# A two-helix minibinder against a Mytilus C-type lectin

A phenylalanine on one of the target's helices is the landmark of this site, with hydrophobic side chains of the starting binder gathered around it. The target is a C-type lectin domain-containing protein from Mytilus, and the sequence shown may be only one domain of it. The binder is a 65-residue minibinder with two helices.

Target: MKLFILLVFVMAADALDSCYTNQERKNIAELQNHILAFTKSVNTLKTGLKSKHTVWNGGCKKGWKPFRDHCYHLVQDKKTWFESERFCKKEGSSLVNVDDIDENNWLQSQFKVVSIFWLGITDGDLKHWINAVDYAPTKYFHWASGEPGNVGENCGMLQTTDGKWHDFPCGTQYHPFVCKKDVR

Starting binder: MTEEDKIFPEVVERFHRLSKLKKKAKKTGSEELAEIYRELFKQYAEATKEFYKLDAEVEQERRRQ

Modelled complex:
């Protein structure tokens, strides 16, 4: 199906040559090949490992703050959004997804030691912002006026001065971040 | 350098390349480019989710040893 869709598109693009150039067609095909290679690399790593899961019990570990059924940890070391999510995953967590205004206000109040921090949301779908934790559509938003900016901004941040959200380039900016995990 | 460390730069590079395609689709208003982007991003998202999961599991195992 994926190859068939690409073949049909290439044939239609020849008929609709005004839509994009031959260089753009080559760039799209190269990107598809790179994504397939990336997928293969992940699958090879997966088959080389047997998953081992250990459930720890209890409240939040030292250095994590409790709110409702979750634990939160501010990391003041500045990282890109991708590096931040990687760090959170290695801690058994994910970059914070914000479920409602009460959680937003709590985050703002608890982490005023920094002026801004990464949230666990990204504009990876043309129609929707999605959560880092599960790549499902984000349902709650608290954008500042005029946000999100559409061009060049792909990941969400909370500004602690007013609790409002902004979007920034995920891979070229370095900021503090908040990890969130279930209590266990 | 672990195998996971070698793969992680690909997570970032693929997102950057997808962002260029997304910007082109928005700029031109092309639904064809938008559909290609959505399919490629879906593949990227699934592979990236599996990578973060595996990378975390490997790190947890190392900490226990």

All structures and binding outcomes here come from a model, and none has been measured. Each design makes one swap in the binder and is compared with the incumbent, the best design so far.

## The binder's tail and the target's H34

R64T, near the end of helix 2, leaves predicted binding essentially unchanged. The arginine only grazes target T54, and the threonine has no lasting contact. Binder H16 picks up target E153 elsewhere, but the tail position itself seems to contribute little. The starting design remains the incumbent.

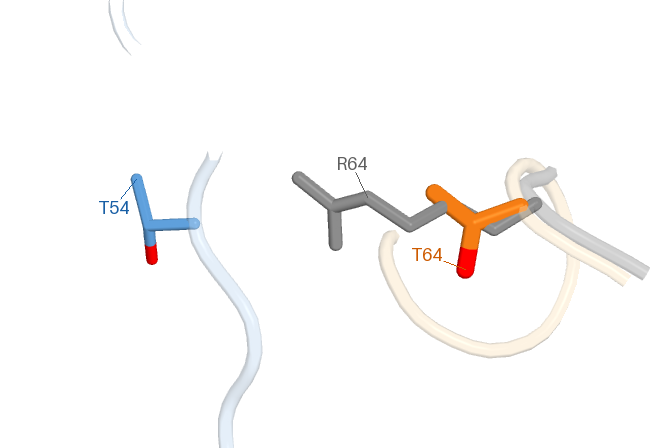
R64T near target T54, with the old side chain in gray, the new one in orange and target residues in blue. In every panel, a dashed line is a polar contact in that particular model; the description keeps to bonds found in a majority of the models.

R14N, in helix 1, gives a better predicted binder and becomes the incumbent. The arginine lies against target H34, I35 and F38 and hydrogen-bonds to the H34 backbone, whereas the asparagine touches only H34. Elsewhere, binder F15, H16 and L33 gain contacts with target G124, E153 and C19, respectively. Binder E4 leaves target L45, binder K26 loses its salt bridge to target D123, and binder Y52 loses its hydrogen bond to the target's F82 backbone. A long, charged side chain may be awkward on this largely hydrophobic stretch, but the contacts alone do not explain the gain.

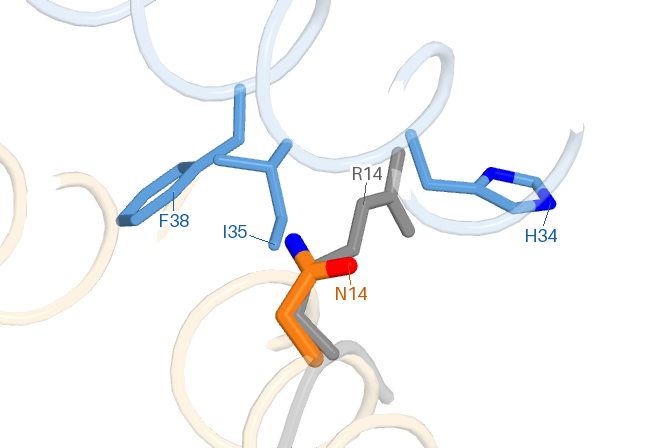
R14N with target H34, I35 and F38.

## Helix 1 along the target's F38, F82 and E153

F8V is predicted to destabilize the complex severely. The binder's phenylalanine rests on target F82, E83 and R86. Valine touches F82, E85 and R86, but in a shifted pose: binder I7 leaves target S41 and L45, and binder E10 leaves target F38. New contacts, from binder P9, V11 and V12 to target F82, Y135 and W81 respectively, do not compensate. The likely reading is that a large ring holds helix 1 in register and a short, branched side chain cannot fill its place. The incumbent keeps F8.

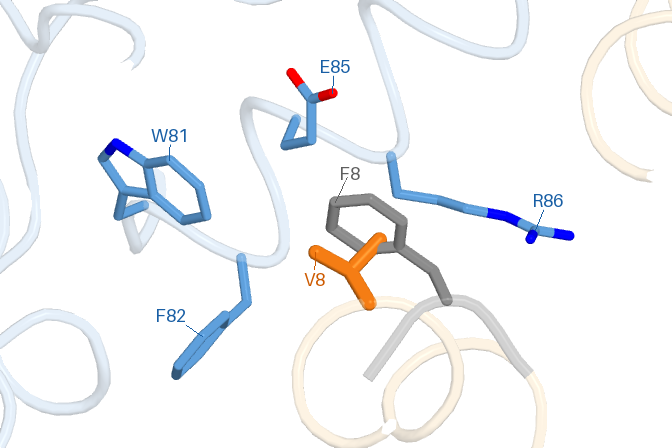
F8V with target W81, F82, E85 and R86, the old binder laid onto the new pose.

With E10D, the design is level with the incumbent by the score and is not adopted. Both acids lean on target F38, so shortening the side chain preserves that contact. Nearby, binder N14 reaches target I35 and binder R17 hydrogen-bonds to target H34, while binder L33 loses target C19.

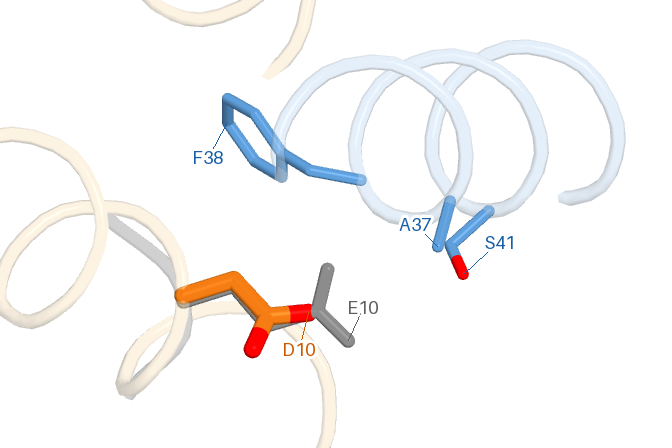
E10D beside target A37, F38 and S41.

F15M makes a far poorer predicted binder and is discarded. In the incumbent, this phenylalanine sits against target F82, G124 and E153, bridging a helix and the neighboring loops. With methionine the model finds no reliable binding arrangement, so the new contacts are unknown. Methionine is hydrophobic but flexible, which suggests that the site needs the flat, rigid surface of a ring.

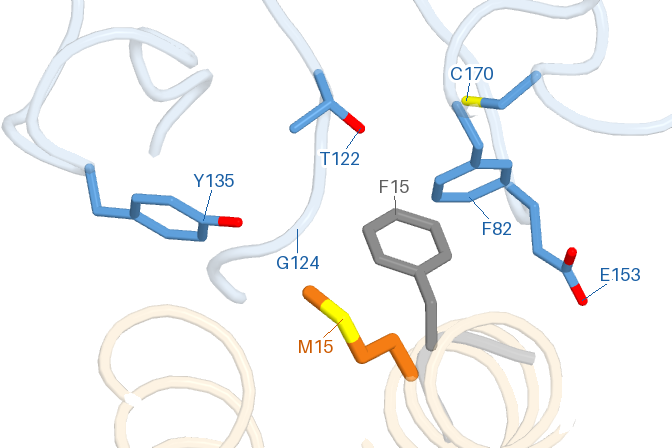
F15M laid onto the earlier design's pose, among target F82, T122, G124, Y135, E153 and C170.

E10L neither stabilizes nor destabilizes the predicted complex appreciably, and E10 stays. Leucine covers target F38 as glutamate does. The changes seen with aspartate recur, along with a salt bridge from binder E46 to target K2. Since both acids and a hydrocarbon side chain fare alike, position 10 appears to be a tolerant edge of the interface.

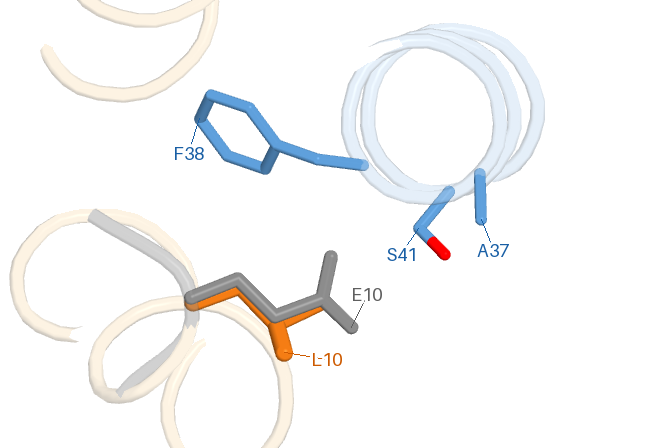
E10L beside target A37, F38 and S41.

The S19Y design is far inferior by the score. The small serine fits against target E153, while the tyrosine variant cannot be placed on the target with confidence. Crowding is a plausible cause, since a bulky ring would need room where helix 1 runs close to that loop, though no trustworthy structure confirms it. Serine is retained.

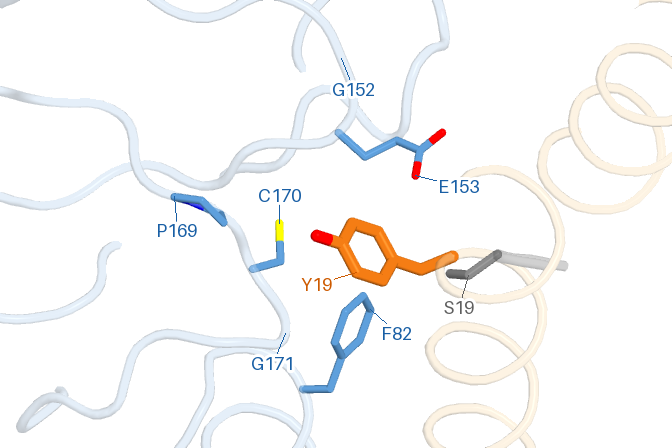
S19Y near target F82, G152, E153, P169, C170 and G171.

## Helix 2 from the target's Y135 to its L49

Predicted binding holds steady with A45M. Alanine already touches target Y135, and methionine meets the same ring without finding another partner. There appears to be room for the longer side chain but no reward for it, so the incumbent stands.

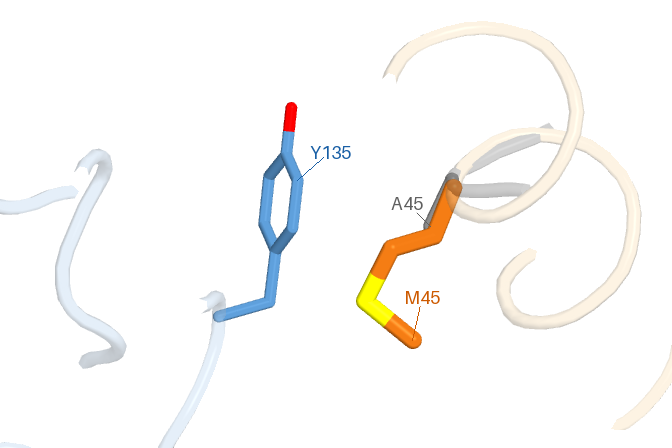
A45M against target Y135.

Y52W also ties with the incumbent by the score and is left behind. Either ring lies along target E85, R86 and K89, whose side chains offer aliphatic stems beneath their charged tips. Tyrosine probably covers this surface well enough already. Elsewhere, binder F15 loses its contact with target G124.

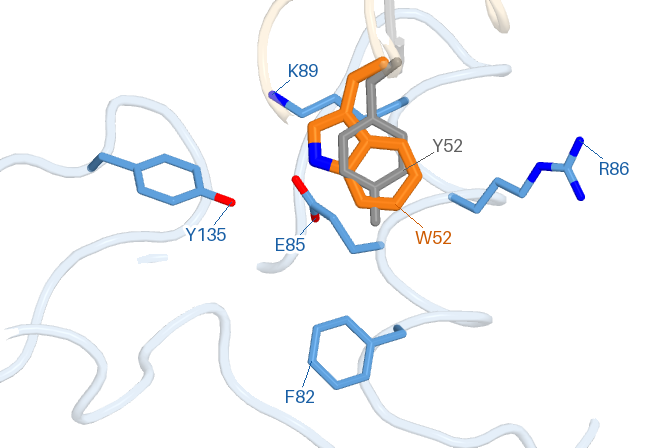
Y52W with target F82, E85, R86, K89 and Y135.

V58A is predicted to stabilize the complex, and this design takes over as the incumbent, carrying N14 with it. Valine touches target L49, whereas alanine has no consistent partner. Binder E4 regains target L45, while binder L33 and L54 lose target C19 and L49, respectively. One like-charge pairing disappears, binder R63 with target K61, and another appears, binder R62 with target K90. These exchanges offer no clear explanation. Alanine favors helices more than valine does, so it may steady this end of helix 2.

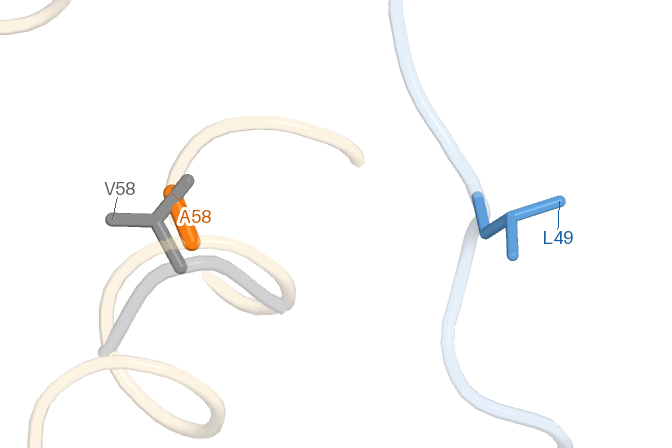
V58A beside target L49.

Next door, E57L yields neither a better nor a poorer predicted binder and is not kept. Glutamate brushes target K50, and leucine just skims target S51 and K52. Binder L21 also loses target I28. Position 57 seems too peripheral for its charge to matter much.

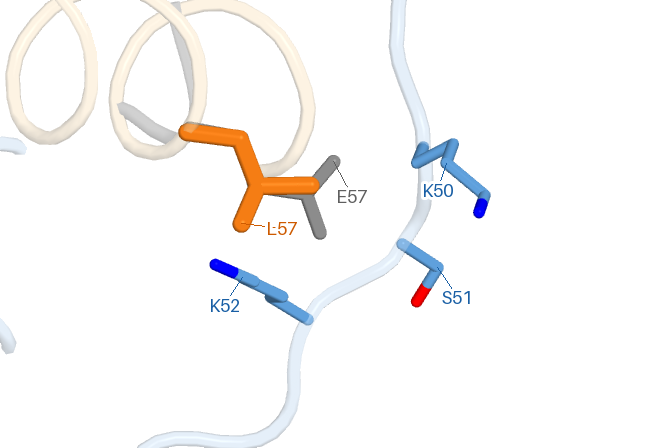
E57L near target K50, S51 and K52.

## Helix 1 at the target's L31 and F82

By the score, R17L is on a par with the incumbent, so arginine stays. Both side chains rest on target L31 and H34, suggesting that arginine's hydrocarbon stem does the same job as leucine. Binder N14 gains contact with target I35, including a backbone hydrogen bond, without a clear benefit.

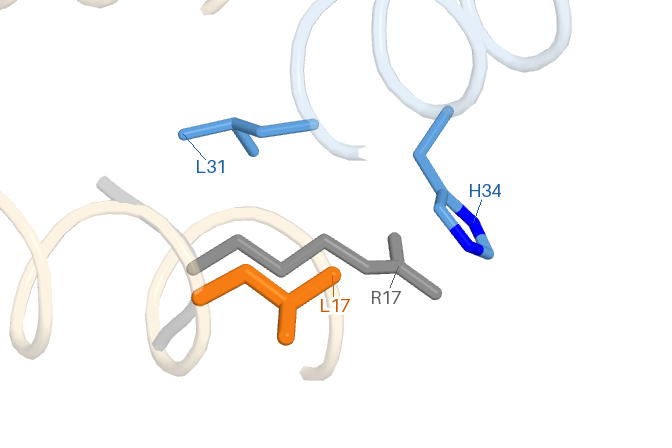
R17L against target L31 and H34.

F8W leaves the predicted stability of the complex about where it is, and the incumbent is unchanged. Tryptophan keeps the phenylalanine's contacts with target F82, E83 and R86, although binder F15 loses target G124. Set beside the valine result, this suggests that position 8 needs a large side chain and accepts either aromatic.

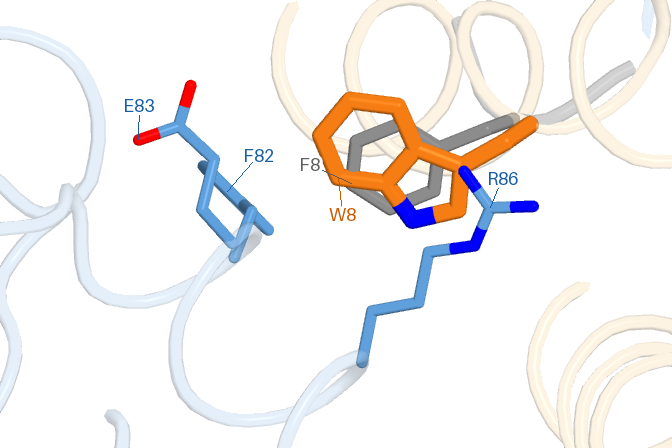
F8W against target F82, E83 and R86.

## Helix 2 at the target's V42 and L45

F51Y is a comparable predicted binder and does not replace the incumbent. The ring stays on target V42 and L45, and tyrosine adds a hydrogen bond to target R86. That bond may only repay the cost of taking the polar groups out of water.

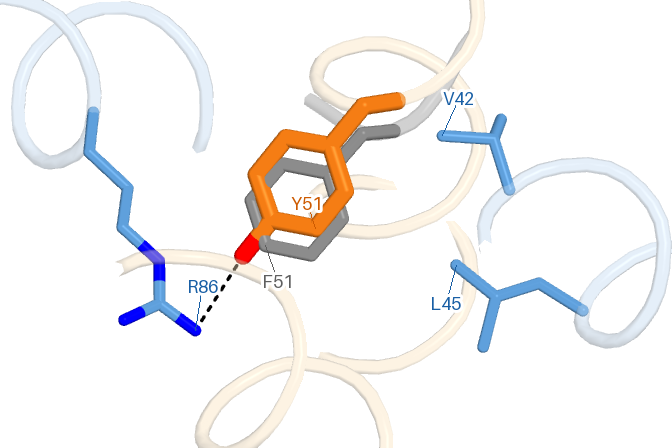
F51Y with target V42, L45 and R86.

L54M makes no real difference by the score, so leucine remains. It contacts target L45 and K46, and methionine extends that reach to L49. Meanwhile, binder E50 loses its salt bridge to target K46. The two changes may offset each other.

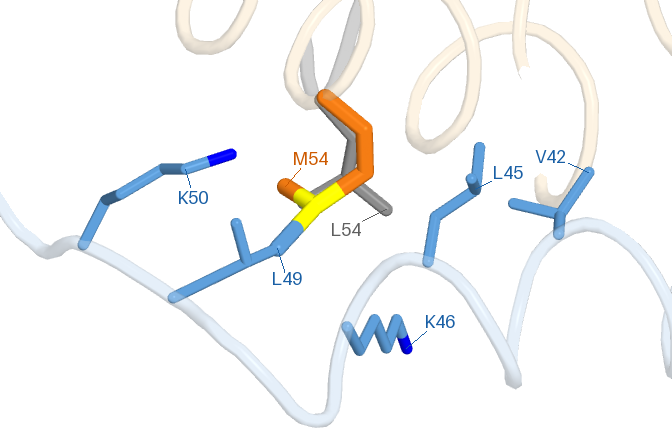
L54M among target V42, L45, K46, L49 and K50.

## What the target wants from a binder

The best design carries R14N and V58A. It is a far better predicted binder than the start, and its interface is modelled with confidence.

Final binder: MTEEDKIFPEVVENFHRLSKLKKKAKKTGSEELAEIYRELFKQYAEATKEFYKLDAEAEQERRRQ

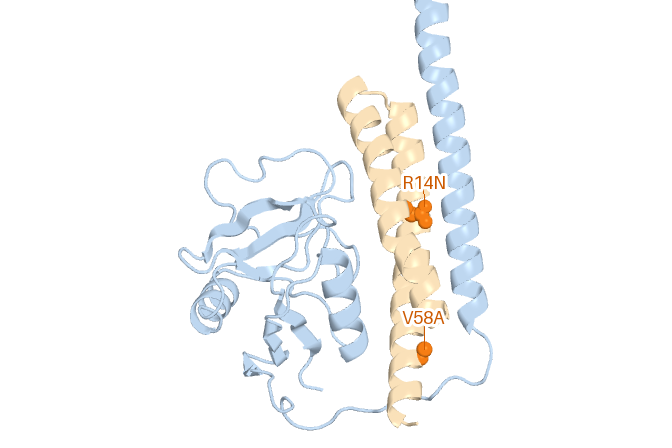
The whole final complex, with the target in pale blue, the binder in pale orange and the side chains that differ from the start as orange spheres.

The predictions favor aromatic side chains around the target's F82: phenylalanine or tryptophan at binder position 8, and phenylalanine at 15. They favor a small residue at binder position 19, facing the target's E153 loop. Valine at 8, methionine at 15 and tyrosine at 19 are the swaps to avoid. Asparagine is preferred to arginine at 14, and alanine to valine at 58, although both make fewer direct contacts.

The modelled interface also includes a hydrophobic strip, where binder I7, V11, L18, L21, L40, Y44 and F51 cover the target's helical face from I28 to L45. Salt bridges join binder D5 and D55 to target R86, and binder K22 to target D123. Of these binder positions only 51 has been varied, so their importance is inferred from the structure.

Binder positions 10, 17, 45, 51, 52, 54, 57 and 64 tolerate the swaps tried, but extra bulk or an added hydrogen bond there brings no clear predicted gain.